# Mutations at the interface between a minibinder and an acyl dehydratase

The target is an acyl dehydratase from a Chloroflexota bacterium.

Target sequence: MNIDINNIQIGQSFSQVVVENLSRTQIVQYAGVSGDFNPLHTDELFATEIAGYPSTFAHGMLGMALTGKAISSLFGSVNIKKYGVRFQNIIFPGDTLTTTLVIDSVETIENKKFVKINIHTLNQNEKIVIKGNAIIVNF

Starting binder sequence: MLKIRIEANLNGGKNAWMRIEIVDEDGKTVFRGEAEVDEDGEKTVDLEFFDDSLDRDAVRDFAFRLAHQFFSAVDN

Predicted starting complex, target first:
């Protein structure tokens, strides 16, 4: 989907499912790509019996990557000038994550439109796993 | 020639931070990436590009890899 950055309004909201039923395989693949092989993400017995979590879980940075992908998927070819997140809750295997982008402000400087976006990613139980912000600019 | 500066303070796992800056040949910062762990253990990552000169995907991937190593070092 390509939302036109020139035709958006403050308070407008856009949502996208960024992952459905996140698999343990996807988490292990991300461990390989990222180089982060912490056993909390990859070793079920370690995560549960040593560390005391309900299961292995995703890297927070995988959540940041998935959340950021929503910007490209919704707005298409835009320049992401700024992107920041705060990690709120753990992402577990089986989670379905939905990212929502809310237009916070629109400012035109020298014929470029700068759009500030508030971001949140919720799991299937409506718990926030990532809270974020971005600034995007049209080309 | 671009310069990459990486600075970090692990600070015993609280109020820890890492900063990546990419600086162009004129001394201008063209990218900044920051990762932090505050005193309550909450983690943040912030990326900012200051101009259009860089391959954003490549720089983002590089910054992500460093943030992973930083959080791993703080958590271990």
């Amino acid at each position: 989907m390509n939302i036109d950055i020139n035709n958006i309004q403050i308070g407008q909201s856009f949502s996208q499912v960024v992952v459905e039923n996140l698999s343990r395989t996807q988490i292990v693949q991300y461990a390989g790509v990222s180089g982060d092989f912490n056993p909390l993400h990859t070793d079920e017995l370690f995560a549960t019996e040593i560390a005391g979590y309900p299961s292995t879980f995703a890297h927070g940075m995988l959540g940041m990557a998935l959340t950021g992908k929503a910007i490209s998927s919704l707005f298409g070819s835009v320049n992401i000038k700024k992107y920041g997140v705060r990690f709120q809750n753990i992402i577990f295997p089986g989670d379905t994550l939905t990212t929502t982008l809310v237009i916070d402000s629109v400012e035109t400087i020298e014929n470029k439109k700068f759009v500030k976006i508030n971001i949140h990613t919720l799991n299937q139980n409506e718990k926030i796993v990532i809270k974020g912000n971005a600034i995007i600019v049209n080309f | 020639m671009l310069k990459i500066r990486i600075e970090a303070n692990l600070n015993g796992g609280k109020n820890a931070w890492m900063r990546i800056e990419i600086v162009d040949e004129d001394g201008k910062t063209v990218f900044r990436g920051e990762a932090e762990v505050d005193e309550d253990g909450e983690k943040t990552v912030d990326l900012e590009f200051f101009d259009d000169s860089l391959d954003r995907d490549a720089v983002r991937d590089f910054a992500f890899r460093l943030a992973h190593q930083f959080f791993s070092a703080v958590d271990n």

All structures and changes in binding described here are computed predictions, not measurements.

## The binder's fourth strand

The first design mutates Val45 to Ile and Phe49 to Trp in the binder's fourth strand. Val45 lies against the target's Met61, Met64 and Phe87 and pairs its backbone with Val85, while Phe49 hydrogen-bonds through its backbone to the target's Lys81. The result is predicted to be a far poorer binder than the starting sequence, which remains the working design. In a different pose, Ile45 keeps Met64 but pairs with the target's Tyr83, and Trp49 only grazes Ile80. The larger side chains may not fit the original strand alignment, though neither can be blamed alone.

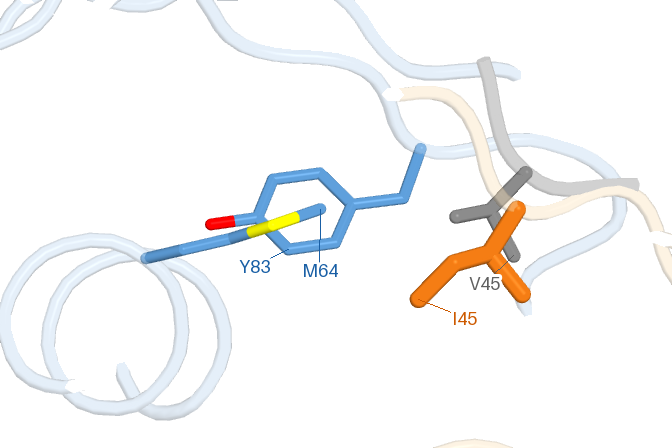
Val45 to Ile near the target's Met64 and Tyr83, with the old binder laid onto the new pose; the old side chain is gray, the new one orange and the target's residues blue. These views use one predicted model apiece and draw its polar contacts as dashes; the text counts only contacts that most of the models share.

The next design changes the binder's Glu48, which rests against the target's Lys82, to Asp. Under this mutation, predicted affinity goes down, and the working design stands. Asp48 forms a salt bridge with the target's Lys81, but the binder sits differently. The charge is conserved, so the shorter reach may be what unsettles the pose.

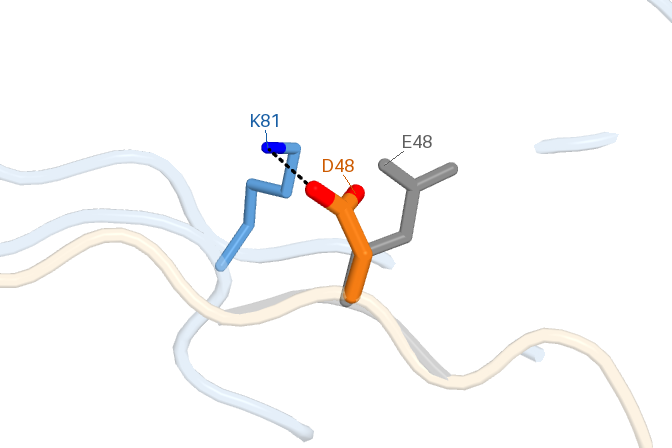
Glu48 to Asp beside the target's Lys81, with the old binder laid onto the new pose.

Glu48 to Asp is then combined with Asp46 to Phe, at a binder position that only brushes the target's Tyr83, Gly84 and Val85. Compared with the working design, its modelled binding is judged about equivalent, and it is not adopted. The pose is again different, with Asp48 bridging to the target's Lys81 and Phe46 lying against Lys82. Since Asp48 alone is unfavorable, the ring may compensate by covering the lysine's hydrocarbon stem.

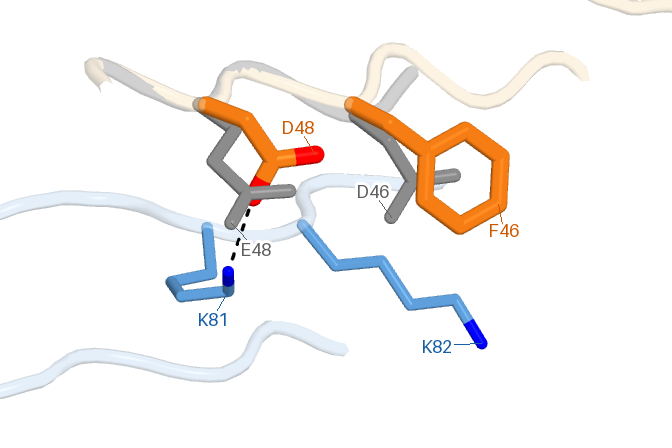
Asp46 to Phe and Glu48 to Asp with the target's Lys81 and Lys82, the old binder laid onto the new pose.

Earlier in the strand, the binder's Glu42 is mutated to Ser and Lys43 to Arg. Glu42 forms a salt bridge with the target's Arg86, and Lys43 leans on Phe87 and pairs with its backbone. This variant is likely a much poorer binder than the working design. Ser42 hardly reaches the target's Val85 and Arg86, while Arg43 contacts Met64 and Phe87 and now pairs with Val85. The binder's Phe49 also loses a hydrogen bond to the target's Lys81. Removing the salt bridge may let the strand slip.

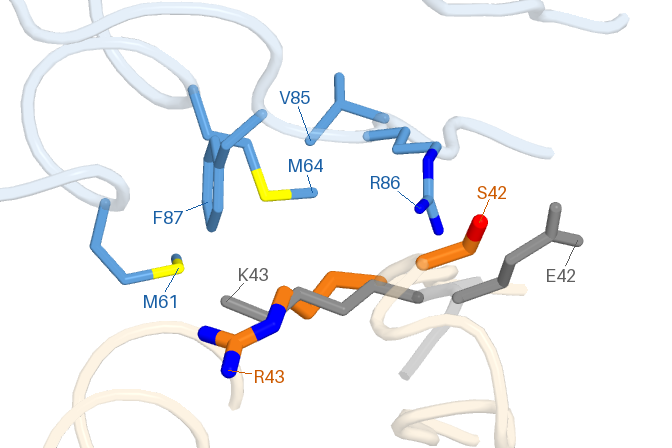
Glu42 to Ser and Lys43 to Arg with the target's Met61, Met64, Val85, Arg86 and Phe87, the old binder laid onto the new pose.

## Strand and helix together

The following design pairs Glu48 to Arg, beside the target's Lys82, with Phe64 to Gly in the binder's helix, where the ring covers the target's Met61, Met64 and Ala65. Under these mutations, computed affinity falls steeply. Arg48 scarcely meets the target's Lys81 and Lys82, and Gly64 retains only a faint contact with Met61. The target's Lys81 gains a salt bridge to the binder's Asp52, but loses a hydrogen bond to Phe49 and lies close to the like charge of Arg56. Either mutation could be costly, since one puts a positive charge beside lysines and the other uncovers a hydrophobic patch.

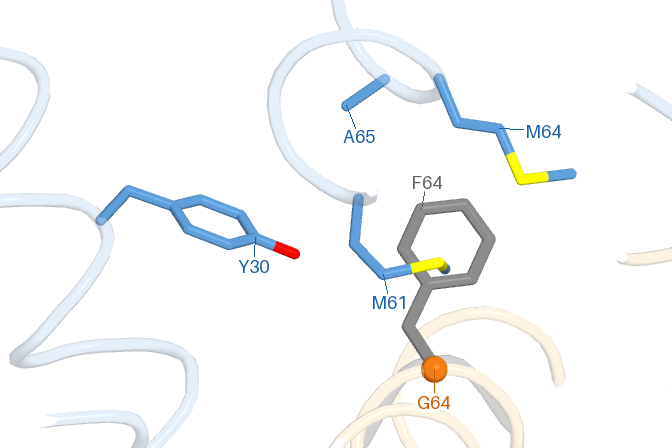
Phe64 to Gly opposite the target's Tyr30, Met61, Met64 and Ala65.

Another design changes the binder's Leu47 to Lys and Arg56 to Glu. Leu47, in the strand, touches the target's Met64 and pairs with Tyr83; Arg56, in the helix, hydrogen-bonds to the backbone of the target's Ile80. Its predicted binding is judged far worse, so the starting sequence still stands. The pose shifts: Lys47 bonds to the backbones of the target's Ile80 and Lys81, and Glu56 only skims Val78. The binder's Lys43 trades Phe87 for Val85 as its partner, and Val45 leaves the target's Met64. Plausibly, lysine suits the hydrophobic site poorly, and glutamate cannot replace arginine as a hydrogen-bond donor.

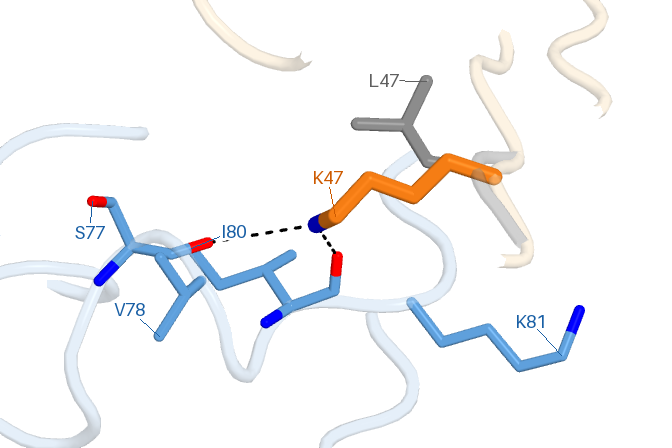
Leu47 to Lys near the target's Ser77, Val78, Ile80 and Lys81, with the old binder laid onto the new pose.

Within the helix, the binder's His68 is mutated to Ser. The histidine hydrogen-bonds to the target's Tyr30 and Asp36 and also presses against Ser34, His59 and Met61. This variant is likely a far better binder, and it becomes the working design. Ser68 keeps the bond to the target's Asp36 and the contact with Met61. Around it, the binder's Arg65 gives up a bond to the target's Val33 and settles against Ser34, Gln69 bonds to the Ser34 backbone, and Phe71 reaches Met61. Despite its many contacts, the rigid ring may have kept the helix from seating well.

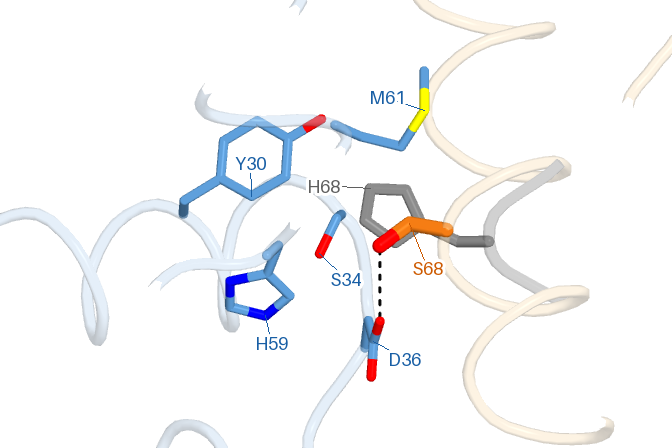
His68 to Ser among the target's Tyr30, Ser34, Asp36, His59 and Met61.

Back in the strand, the binder's Thr44, which lies along the target's Arg86, is changed to Ser. Predicted affinity holds roughly steady, and threonine is retained. Ser44 makes the same contact, suggesting that the methyl group adds little.

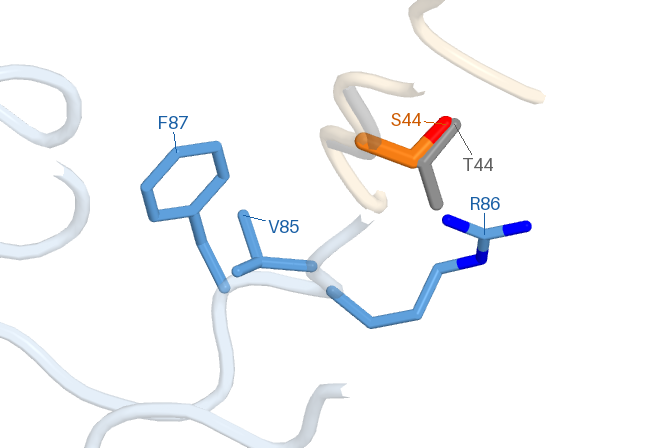
Thr44 to Ser beside the target's Val85, Arg86 and Phe87.

Near the start of the helix, the binder's Arg56 is mutated to Lys and Arg60 to Met. Arg56 touches the target's Asn79 and bonds to the Ile80 backbone, whereas Arg60 has no stable partner. Against the working design, modelled binding is judged better, and both mutations are carried forward. Lys56 bonds to the backbones of the target's Val78 and Ile80, and Met60 lies loosely near Ser77, Ile80 and Tyr83. The binder's Asp57 gains a hydrogen bond to the target's Ser77, and Leu47 regains contact with Met64. Lysine may fit these backbone carbonyls more neatly, and methionine removes a positive charge near a lysine-bearing surface, but their contributions cannot be separated.

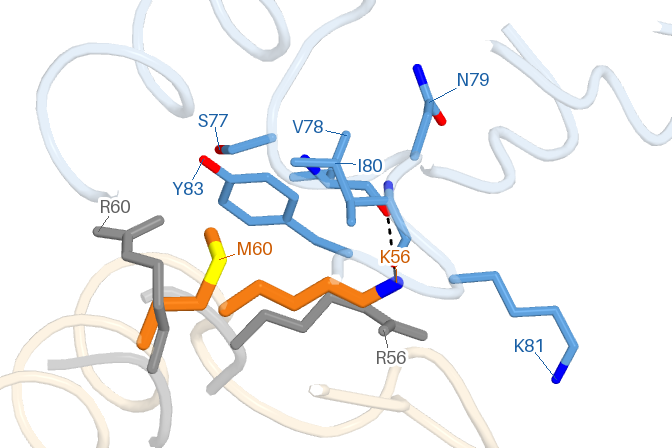
Arg56 to Lys and Arg60 to Met with the target's Ser77, Val78, Asn79, Ile80, Lys81 and Tyr83.

The next design mutates the binder's Lys43, paired with the target's Phe87, to Arg, and Phe64 to Tyr. Phe64 now contacts the target's Tyr83 as well as Met61, Met64 and Ala65. The pair is likely on par with the working design and is not kept. Both new residues preserve the old contacts, while the binder's Met60 meets the target's Ile80 and Asp75 bonds to Asn38. Both mutations are conservative, which may explain the tolerance.

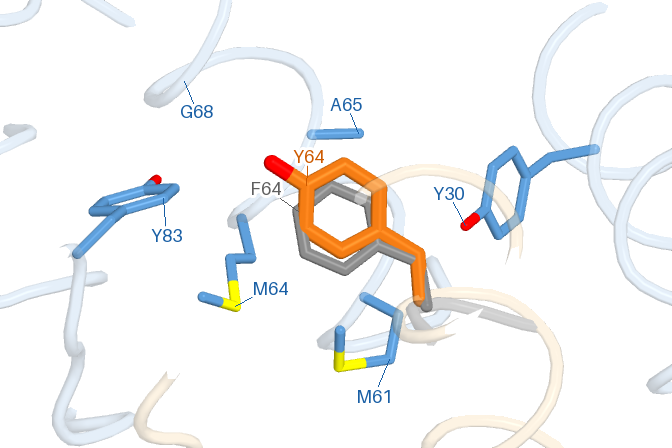
Phe64 to Tyr among the target's Tyr30, Met61, Met64, Ala65, Gly68 and Tyr83.

Lys43 to Arg is then made alone, at the same pairing with the target's Phe87. Computed affinity stays about level, and lysine remains. The pairing persists, as expected of a backbone interaction, and the binder's Asp75 again bonds to the target's Asn38. This points to Glu42 to Ser as the likelier cause of the earlier loss, although the background has since changed.

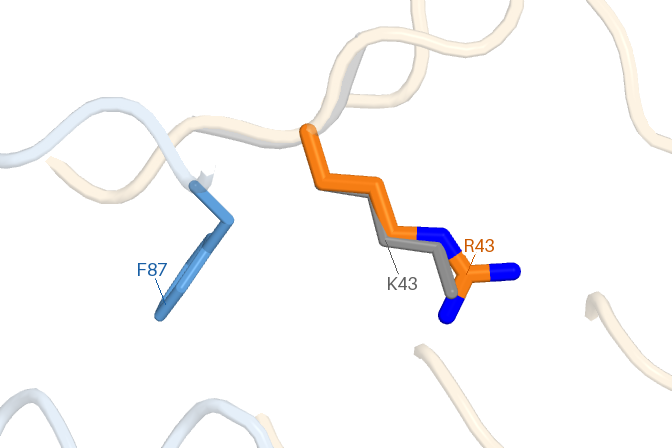
Lys43 to Arg beside the target's Phe87.

## The face of the helix

Phe64 to Tyr is also made alone, over the target's Met61, Met64, Ala65 and Tyr83. Its predicted binding is judged about equivalent, leaving the working design unchanged. Tyr64 covers the same residues, and the binder's Met60 touches the target's Ile80. The ring appears to do the work, with the hydroxyl tolerated.

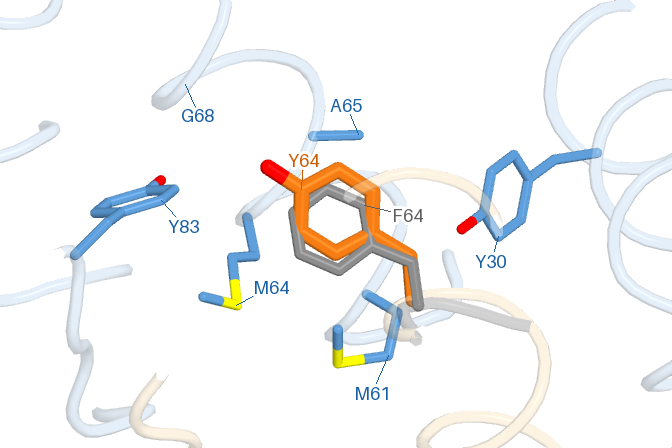
Phe64 to Tyr alone, with the target's Tyr30, Met61, Met64, Ala65, Gly68 and Tyr83.

The binder's Ser68, which bonds to the target's Asp36 and touches Met61, is next mutated to Gln. This variant is likely to bind about as well as the working design, and serine stays. Gln68 keeps the Asp36 bond, adds one to the Met61 backbone and reaches the target's Ser34 and His59. However, the binder's Gln69 loses contact with the target's Gly35, and Ser72 its bond to Asn38. Because a long, flexible side chain is accepted, histidine's drawback was probably shape or rigidity more than size alone.

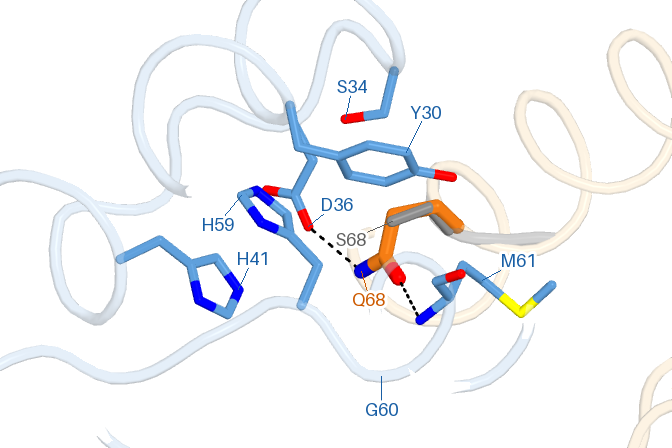
Ser68 to Gln among the target's Tyr30, Ser34, Asp36, His41, His59, Gly60 and Met61.

A further design combines Phe64 to Tyr, on the same hydrophobic patch, with Lys28 to Glu, in a binder loop that makes no lasting contact with the target. Under these mutations, modelled affinity is essentially unchanged, and neither is adopted. Tyr64 behaves as before, and Glu28 also stays clear of the target, which presumably makes the charge reversal harmless.

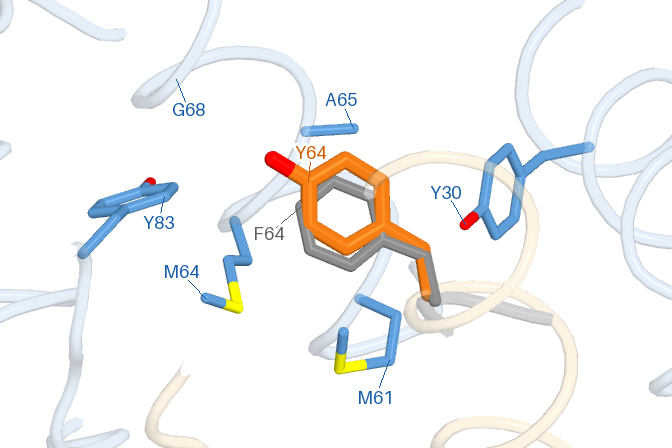
Phe64 to Tyr, from the design that also carries Lys28 to Glu, with the target's Tyr30, Met61, Met64, Ala65, Gly68 and Tyr83.

The binder's Arg65, which in the working design bonds to the backbone of the target's Val33 and lies against Ser34, is changed to Ala. Predicted binding is judged comparable, and arginine is retained. Ala65 still touches Ser34, while the target's Asp36 gains contact with the binder's Gln69 and loses a bond to Ser72. The arginine's hydrogen bond thus seems dispensable.

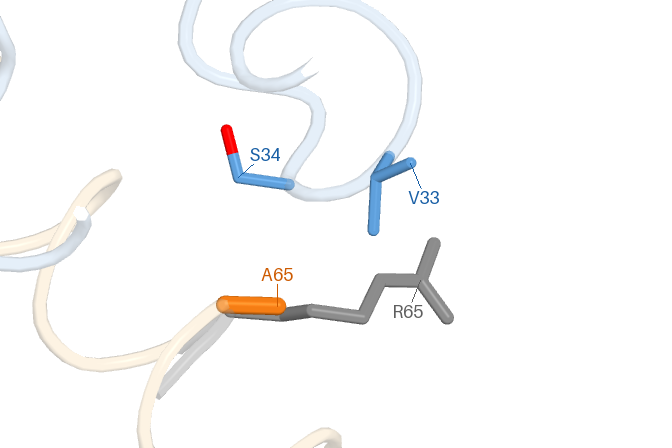
Arg65 to Ala beside the target's Val33 and Ser34.

Farther along the helix, the binder's Ser72, hydrogen-bonded to the target's Asp36 and Asn38, is mutated to Ala. The variant is likely level with the working design and does not replace it. Ala72 only brushes those residues, and the binder's Met60 touches the target's Ile80. The lost bonds may be worth little because water can satisfy the same groups.

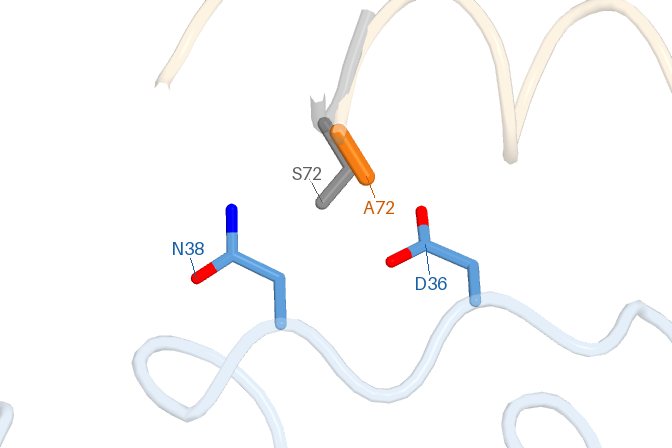
Ser72 to Ala near the target's Asp36 and Asn38.

The binder's Ala67, which sits against the target's Met61, is changed to Pro. Under this mutation, predicted affinity goes down, so alanine stays. Pro67 still touches Met61, and new contacts appear, including a bond from the backbone of the binder's Phe64 to the target's Tyr30, but Glu48 loses its salt bridge with the target's Lys81. Proline lacks the amide hydrogen that a helix needs and probably distorts this one.

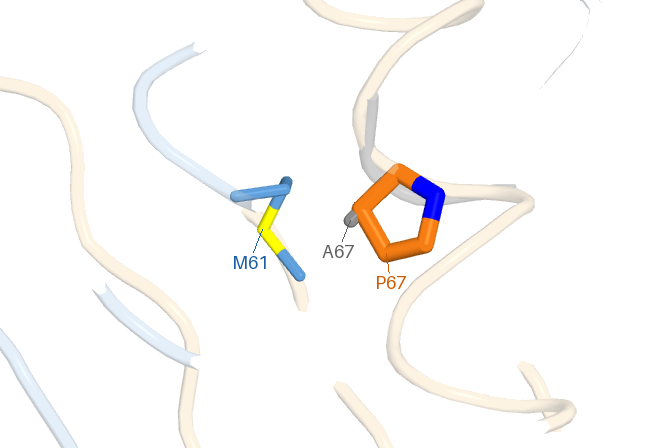
Ala67 to Pro against the target's Met61.

## What the target asks of a binder

The best design overall carries Arg56 to Lys, Arg60 to Met and His68 to Ser. It is predicted to bind far better than the starting sequence, and its interface is modelled with confidence.

Final binder sequence: MLKIRIEANLNGGKNAWMRIEIVDEDGKTVFRGEAEVDEDGEKTVDLEFFDDSLDKDAVMDFAFRLASQFFSAVDN

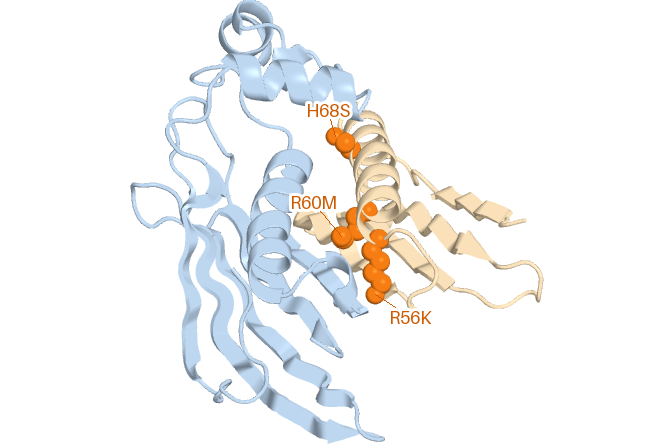
The whole final complex, with the target pale blue, the binder pale orange and the side chains that differ from the start as orange spheres.

The predictions favor a strand whose positions 43, 45, 47 and 49 pair with the target's Phe87, Val85, Tyr83 and Lys81, respectively. Val45 and Leu47 supply hydrophobic contact, and Glu48 complements the target's Lys81 and Lys82. Designs that enlarge positions 45 and 49 together, put a positive charge at 47 or 48, or remove the acid at 42 or shorten that at 48 are best avoided, though most of this evidence comes from paired mutations.

In the helix, the predictions favor Phe or Tyr at 64, with Ala67 and Phe71, over the hydrophobic patch around the target's Met61. Position 68 prefers Ser or Gln to His as a partner for the target's Asp36. Lys56, bonded to the target's backbone, is favored together with an uncharged Met60. Proline at 67 is disfavored, as are the designs with Gly64 or Glu56. Binder positions 28, 43, 44, 65 and 72 accept the substitutions tried with little predicted effect, suggesting that strand alignment and the seating of the helix matter more than peripheral hydrogen bonds.